The target is the ribosomal silencing factor RsfS from Verrucomicrobiota.

Target sequence (residues named without a prefix): MEPEELAKSCAQFASDKKAEGIVVLDMREISTFTDFFVICSGTSEPHLKAIAGEIESRLRVDHGVRPAAVDGFPASQWIVLDYMQVIVHVFHQERRDFYSLEDLWSDAPRLPLAL

Starting antibody Fv (heavy chain H: and light chain L:, each numbered sequentially): VH: EVQLVQSGPELKKPGASVKVSCKASGYISTDEYINWVRQAPGQGLEWMGWIDADTGETTYADDFKGRFVFSLDTSVSTAYLQISSLKAEDTAVYYCERYSGDSNWGQGTLVTVSS VL: DIQVTQSPSSLSASVGDRVTITCITSTDILKFLNWYQQKPGKVPKLLISGASKLLPGVPSRFSGSGSGTDFTLTISSLQPEDVATYYCLQTIKSEKTFGQGTKVEIK

Predicted complex (target, then binder):
Amino acid sequence: MEPEELAKSCAQFASDKKAEGIVVLDMREISTFTDFFVICSGTSEPHLKAIAGEIESRLRVDHGVRPAAVDGFPASQWIVLDYMQVIVHVFHQERRDFYSLEDLWSDAPRLPLAL
Amino acid sequence: EVQLVQSGPELKKPGASVKVSCKASGYISTDEYINWVRQAPGQGLEWMGWIDADTGETTYADDFKGRFVFSLDTSVSTAYLQISSLKAEDTAVYYCERYSGDSNWGQGTLVTVSS
Amino acid sequence: DIQVTQSPSSLSASVGDRVTITCITSTDILKFLNWYQQKPGKVPKLLISGASKLLPGVPSRFSGSGSGTDFTLTISSLQPEDVATYYCLQTIKSEKTFGQGTKVEIK
């Protein structure tokens, strides 16, 4: 599965679970560590887990795609799904501005999404 | 491989209810979705919705929101479809499908709604 | 809602012919498309997942291709046992959509 398709898939599955503020940052001309960031928000710990769980489950079931790592910082506030070429960030809405990933990478182009 | 056995055919009058069962011969894994699919006589397949075997969370297609209810009883490895306020246009074969990357279908349950 | 349109609605071909069935979606579904086969009087069977992944036990004469909005199921050499109705299913959204089906018959 190509990295751009993977990133768009993650965005769609986050949307299916009513994630808010979904953006995909194109990191290919900016970073050597990954090709895309997928950033979104949830309203509660169960909501963050539902978003992350949907992404994991759908990619596994339909394409056999698994993350290299799943981490929390803590998982009640910020979940990271590391798909190597795509990194998914699921934030609690109250913590999203605090971490400011979008501002840190404000020069990254945003992919258009048809959610 | 898991085999799905559905309950027998039903003949109902308009306004009645029906509950179709779909029993797995083995354990239903938490990595699985149970889909429900309708096929009216001489017609194509319609996706009705699915239930997540891990969380019990349901998704319904727009045309099946309201009168159609999916449930899962993991203690007996059985999924259920309940249809309330039956209409003549509900006459169809109803299939369950276990989906986890591969796919297993129940044999179908004919529900006939006749005045 | 994602519209899924199959073509043709039906076809008739000779044994050994190459058969191509097309599925077109109203929006980009990446590679989230499944192909199903339903033989007369039988339950549906999944042939291909993820646009191109052949399921175990499916004959190698079946193949799938495409990404985005245009998808193709190909039977390289039609056999009598391939008489069936074929359906595509978009799986990118939680609310999934079948195509209307393509009936394949032998001349």

All structures, and all verdicts on whether binding rises, falls or holds, are computed rather than measured.

## Variant 1

If L:F32E, L:K53Y and L:I92M were combined, would the variant outbind the starting design, our first reference?

Prediction: Probably not; it falls far short.

In the reference, L:Phe32 of CDR-L1 nestles against Met1, Ser9, Phe13, Asp62 and His63. L:Ile92 of CDR-L3 meets Gln12 and hydrogen-bonds to Arg58 through the backbone, while L:Lys53 of CDR-L2 only grazes the target. The variant has no reliable pose. Replacing an aromatic ring with a carboxylate near Asp62 is a plausible cause, though any of the three mutations could contribute.

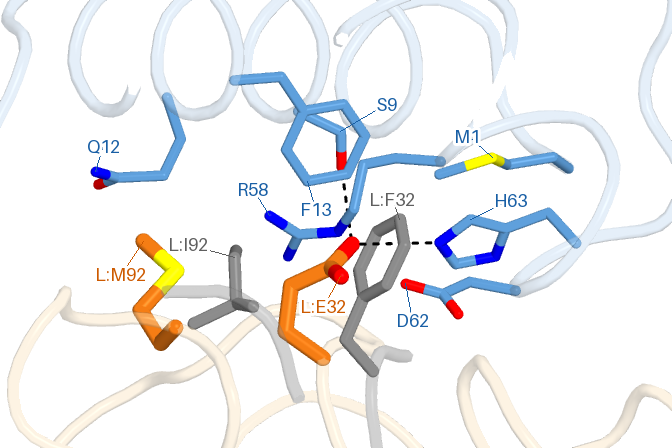
L:F32E and L:I92M near Gln12, Phe13, Arg58 and Asp62, with old side chains gray, new ones orange and target residues blue. The close-ups each come from a single predicted structure, whose polar contacts are dashed; the text goes by what most predictions agree on, which may be fewer bonds.

## Variant 2

What happens to binding with H:S100Y, L:T27P and L:L30Q?

Prediction: It likely drops sharply.

H:Ser100 of CDR-H3 brushes Val61, and L:Thr27 makes no lasting contact. L:Leu30 of CDR-L1 lies along helical Glu5, Lys8 and Ser9, where polar glutamine may fit less well. The variant cannot be placed confidently, and the three effects cannot be separated.

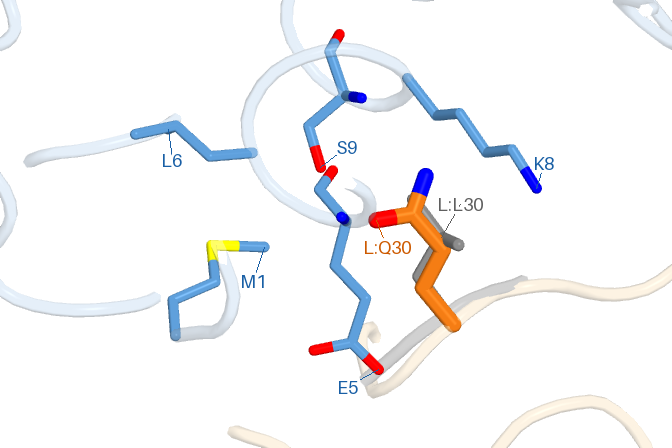
L:L30Q laid onto the reference pose, near Glu5, Lys8 and Ser9.

## Variant 3

After L:I92V alone, does binding go down?

Prediction: Yes, a long way.

Valine is one carbon shorter and could in principle keep the backbone bond to Arg58, yet no dependable pose emerges. Reduced packing against Gln12 may matter in this setting.

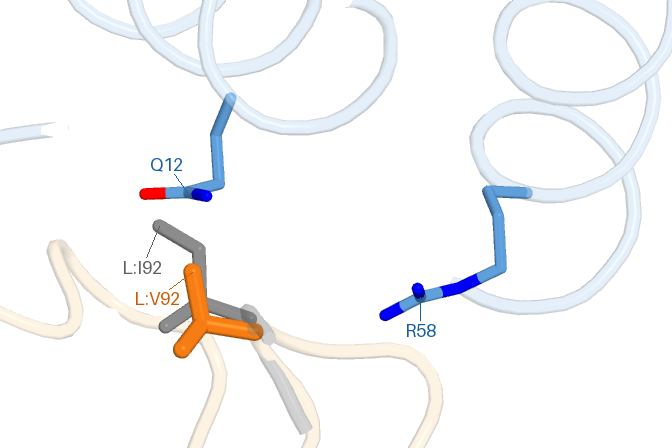
L:I92V beside Gln12 and Arg58.

## Variant 4

Is the H:Y33S variant a stronger binder?

Prediction: No, a much weaker one.

H:Tyr33 of CDR-H1 hydrogen-bonds to Ser57 and leans on Val61. Serine keeps a hydroxyl but loses the ring and its reach, which this reference apparently needs. The binding position becomes uncertain.

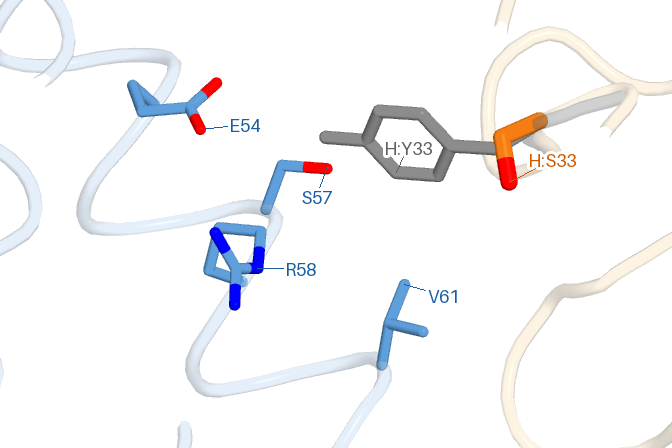
H:Y33S laid onto the reference pose, near Ser57 and Val61.

## Variant 5

Does L:F32M raise, lower or preserve binding?

Prediction: It lowers it greatly.

Methionine is hydrophobic but flexible, and no convincing pose results. The site between Met1, Phe13 and His63 seems to need a particular shape as well as a nonpolar surface.

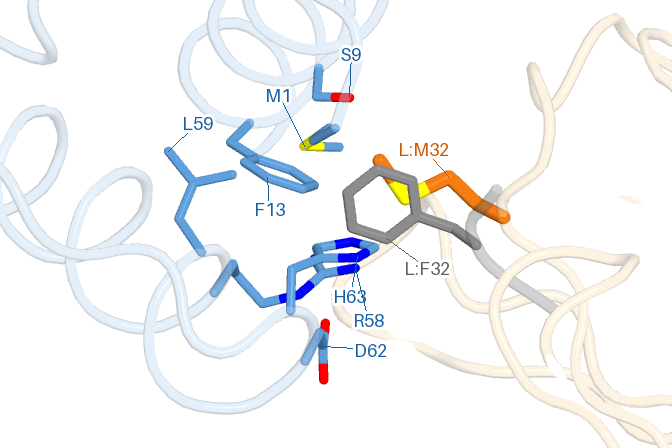
L:F32M among Met1, Ser9, Phe13, Asp62 and His63.

## Variant 6

Is combining H:Y99R, L:L30T and L:G50K an improvement or a regression?

Prediction: A large regression.

H:Tyr99 of CDR-H3 rests on Val61 and hydrogen-bonds to Asp62, L:Leu30 covers the first helix, and L:Gly50 of CDR-L2 skims Asp62 and His63. Positive charges near Asp62 sound attractive, but the variant finds no trustworthy pose. Lost packing or crowding could be responsible.

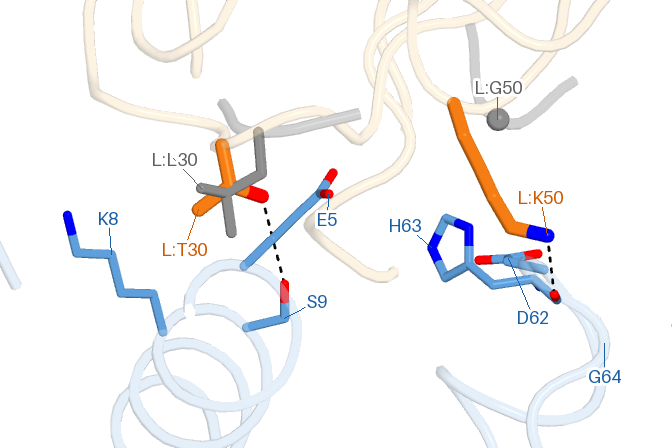
L:L30T and L:G50K near Glu5, Lys8, Ser9, Asp62 and His63.

## Variant 7

Would a variant with H:E57G, L:K53N and L:I92F beat the reference?

Prediction: Probably not; it falls short.

Glycine cannot keep the salt bridge from H:Glu57 in CDR-H2 to Lys17. Phenylalanine adds bulk near Gln12, and L:Lys53 has little contact to lose. With the pose unresolved, the cause remains open.

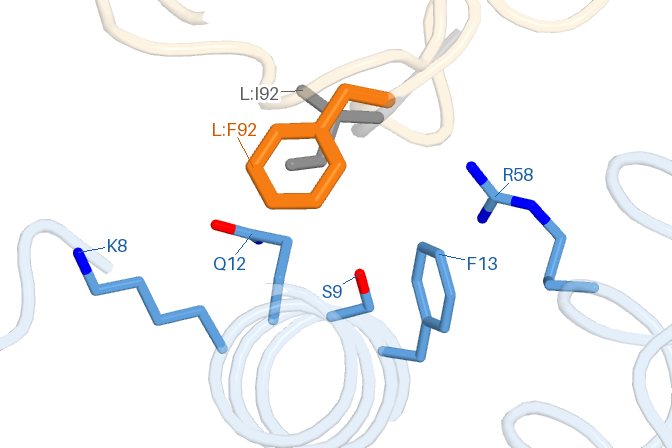
L:I92F near Gln12, Phe13 and Arg58.

## Variant 8

What does H:S100G do to binding?

Prediction: It likely goes up, and this variant becomes the reference.

Glycine, like serine, only brushes Val61. The gains lie elsewhere: L:Gly50 forms a backbone-to-backbone hydrogen bond with Asp62, L:Thr91 also bonds to Asp62, and L:Ile92 reaches Phe13. A smaller, more flexible residue in CDR-H3 may let the light chain settle better.

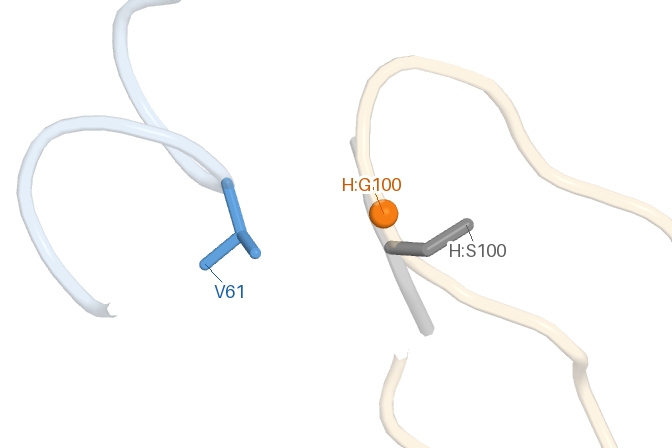
H:S100G beside Val61.

## Variant 9

Does binding fall after L:F32W?

Prediction: Yes, steeply.

Tryptophan keeps phenylalanine's partners, adds Arg58 and Leu59, and hydrogen-bonds to Ser9. Its neighbors pay, however: L:Lys31 loses its Glu5 salt bridge and its backbone bond to His63, and L:Gly50 loses its bond to Asp62. In these surroundings, the larger ring seems to disturb more than it adds.

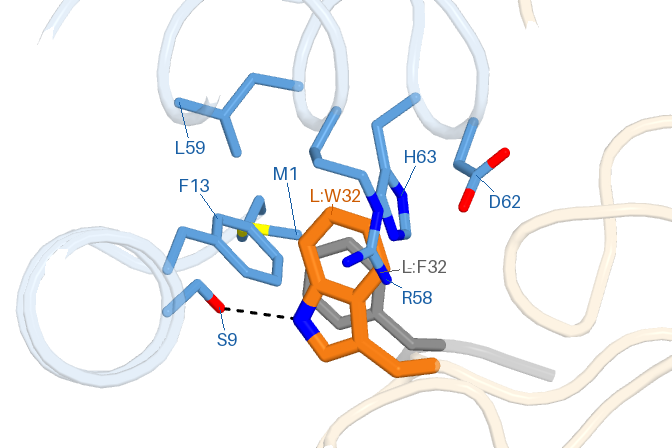
L:F32W among Ser9, Phe13, Arg58, Leu59 and His63.

## Variant 10

Does H:G100Y make a stronger binder?

Prediction: No, a far weaker one.

A large ring replaces the glycine near Val61, and the model no longer settles on a pose. Glycine outperforms serine here and both tyrosine variants fare badly, which suggests limited room or a need for backbone flexibility.

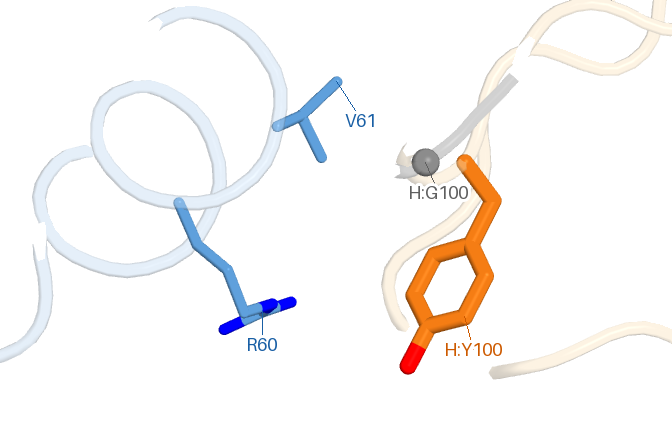
H:G100Y near Arg60 and Val61.

## Variant 11

Is binding raised, lowered or preserved by L:L30I?

Prediction: It is raised, giving a new reference that also retains H:S100G.

In the outgoing reference, leucine contacts Lys8 and Ser9. Isoleucine adds Glu5, although framework L:Ser67 loses its hydrogen bond to that residue. Branching closer to the backbone may fit this hydrophobic side chain better to the helix.

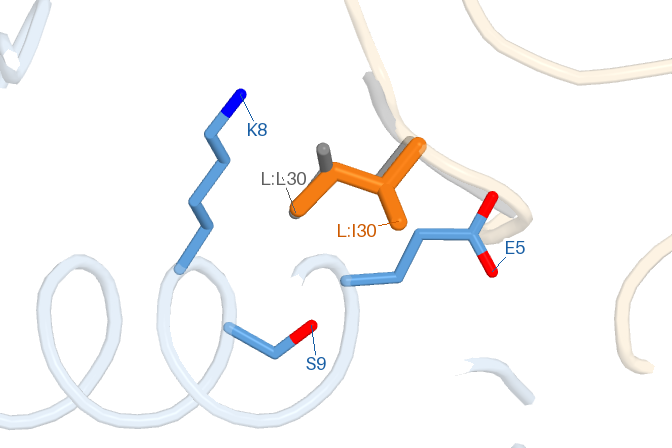
L:L30I against Glu5, Lys8 and Ser9.

## Variant 12

Taken together, are H:Y33S, L:F32W and L:I92V an improvement or a regression?

Prediction: An improvement, and all three join the reference.

H:Ser33 keeps Val61 but gives up tyrosine's bond to Ser57. L:Trp32 meets Met1, Glu5 and His63 and hydrogen-bonds to Ser9, leaving Phe13 and Asp62. L:Val92 keeps Gln12 and the Arg58 backbone bond but loses Phe13.

The heavy chain's contacts also rearrange. H:Asp31 moves its salt bridge from Arg60 to Arg66, H:Thr30 gains a backbone bond to Arg60, and H:Trp50 meets Val61 as H:Tyr99 leaves it.

Each mutation was strongly unfavorable alone in an earlier reference. Perhaps the two smaller residues let the interface adjust around tryptophan, but no single mutation can take the credit.

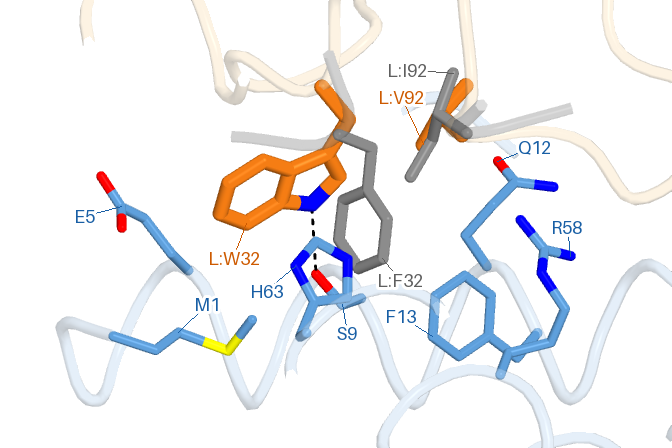
L:F32W and L:I92V near Met1, Glu5, Ser9, Gln12, Arg58 and His63.

## Variant 13

If built, would the H:E32M variant outdo the reference?

Prediction: Probably not; it trails badly.

Both side chains at this CDR-H1 position scarcely reach Val61, so direct contact explains little. Elsewhere, H:Ser33 loses Val61, H:Asp54 loses Arg60 and L:Trp32 loses Glu5. The glutamate may help position its loop.

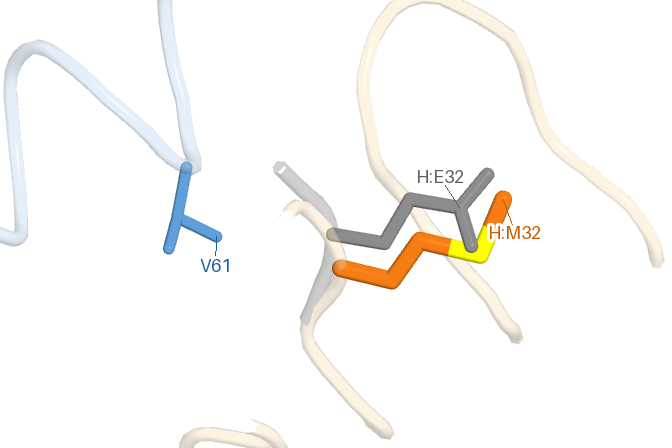
H:E32M beside Val61.

## Variant 14

What happens to binding with H:T30V?

Prediction: It likely stays put, so the reference keeps threonine.

This CDR-H1 residue bonds to Arg60 through the backbone, before and after. Valine has a similar shape, and the hydroxyl appears dispensable.

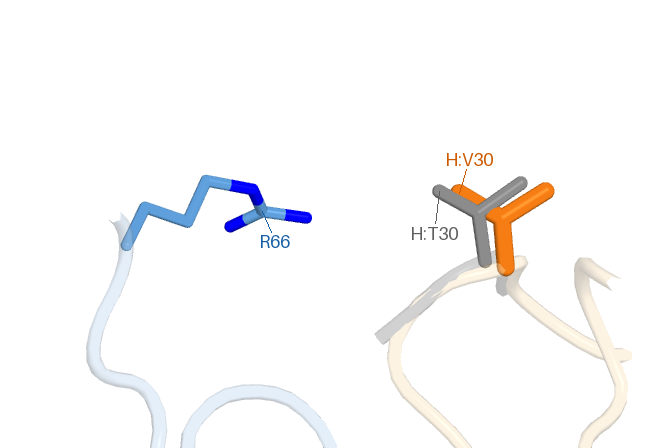
H:T30V near Arg66.

## Variant 15

Does H:D52E bring binding down?

Prediction: Yes, severely.

H:Asp52 of CDR-H2 hydrogen-bonds to Ser57 and forms a salt bridge with Arg60. Glutamate makes neither contact and sits near the like-charged Glu54 in a shifted pose. H:Asp31 returns to Arg60 and H:Tyr99 bonds to Asp62, but the H:Thr30–Arg60, H:Asp31–Arg66 and H:Ser33–Val61 contacts disappear. Length evidently matters along with charge.

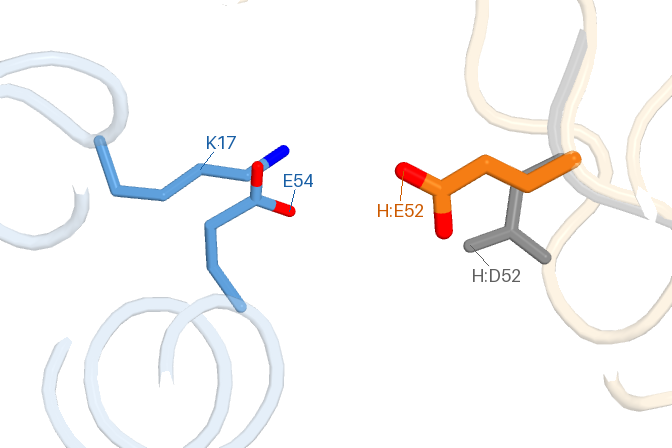
H:D52E near Lys17 and Glu54, with the old binder laid onto the new pose.

## Variant 16

Is the L:V92Q variant a stronger binder?

Prediction: No, it is much weaker.

Valine sits against Gln12 and holds Arg58 through the backbone. Longer, polar glutamine yields no reliable pose, suggesting that a compact, branched hydrophobe better supports this part of CDR-L3.

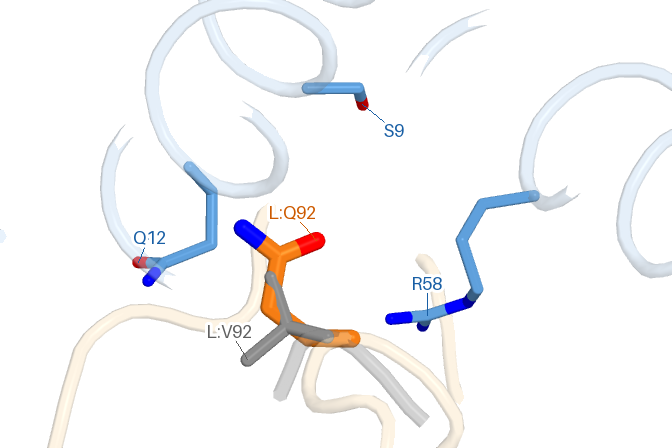
L:V92Q near Ser9, Gln12 and Arg58.

## Variant 17

Do H:D52E, H:D54N and L:D28Y together raise, lower or preserve binding?

Prediction: They lower it markedly.

The pose shifts, and H:Glu52 again approaches Glu54 instead of Ser57 and Arg60. Neutral H:Asn54 in CDR-H2 loses aspartate's contact with Arg60. In CDR-L1, L:Tyr28 reaches Lys8, whereas aspartate only grazed Ala114. The three contacts lost elsewhere with H:D52E alone vanish again, so that mutation may account for much of the decline.

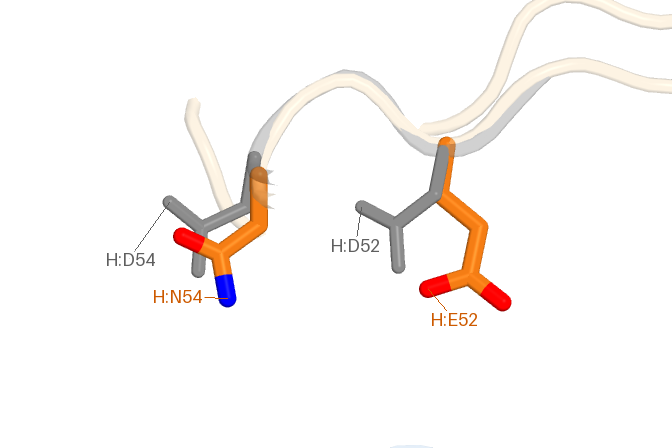
H:D52E and H:D54N, with the old binder laid onto the new pose and no target residue close enough to draw.

## What the target favors

The best design is variant 12, carrying H:Y33S, H:S100G, L:L30I, L:F32W and L:I92V. It has a confidently modelled interface and is predicted to bind far better than the start.

Final sequence: VH: EVQLVQSGPELKKPGASVKVSCKASGYISTDESINWVRQAPGQGLEWMGWIDADTGETTYADDFKGRFVFSLDTSVSTAYLQISSLKAEDTAVYYCERYGGDSNWGQGTLVTVSS VL: DIQVTQSPSSLSASVGDRVTITCITSTDIIKWLNWYQQKPGKVPKLLISGASKLLPGVPSRFSGSGSGTDFTLTISSLQPEDVATYYCLQTVKSEKTFGQGTKVEIK

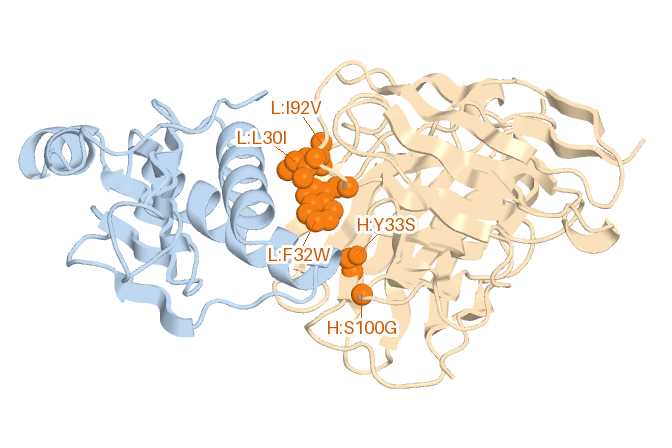
The final complex, with the target pale blue, the binder pale orange and side chains that differ from the start as orange spheres.

Along the target's first helix, the predictions favor hydrophobic packing: L:Ile30 over Glu5, Lys8 and Ser9, an aromatic L:32, and a compact, branched L:92 against Gln12. Tryptophan at L:32 is favored only in the design that also has H:Ser33 and L:Val92, so keep the three together.

Charge pairing surrounds this patch, with L:Lys31 meeting Glu5, L:Lys96 meeting Asp62, H:Asp31 meeting Arg66, and the short H:Asp52 meeting Arg60. CDR-L3 adds backbone bonds to Arg58 and Asp16, while H:Ser33 and H:Trp50 cover Val61.

The predictions also favor glycine at H:100 and glutamate at H:32, despite their minimal contact. They argue against tyrosine at H:100, methionine at H:32 or L:32, glutamine at L:92, and lengthening H:Asp52 to glutamate.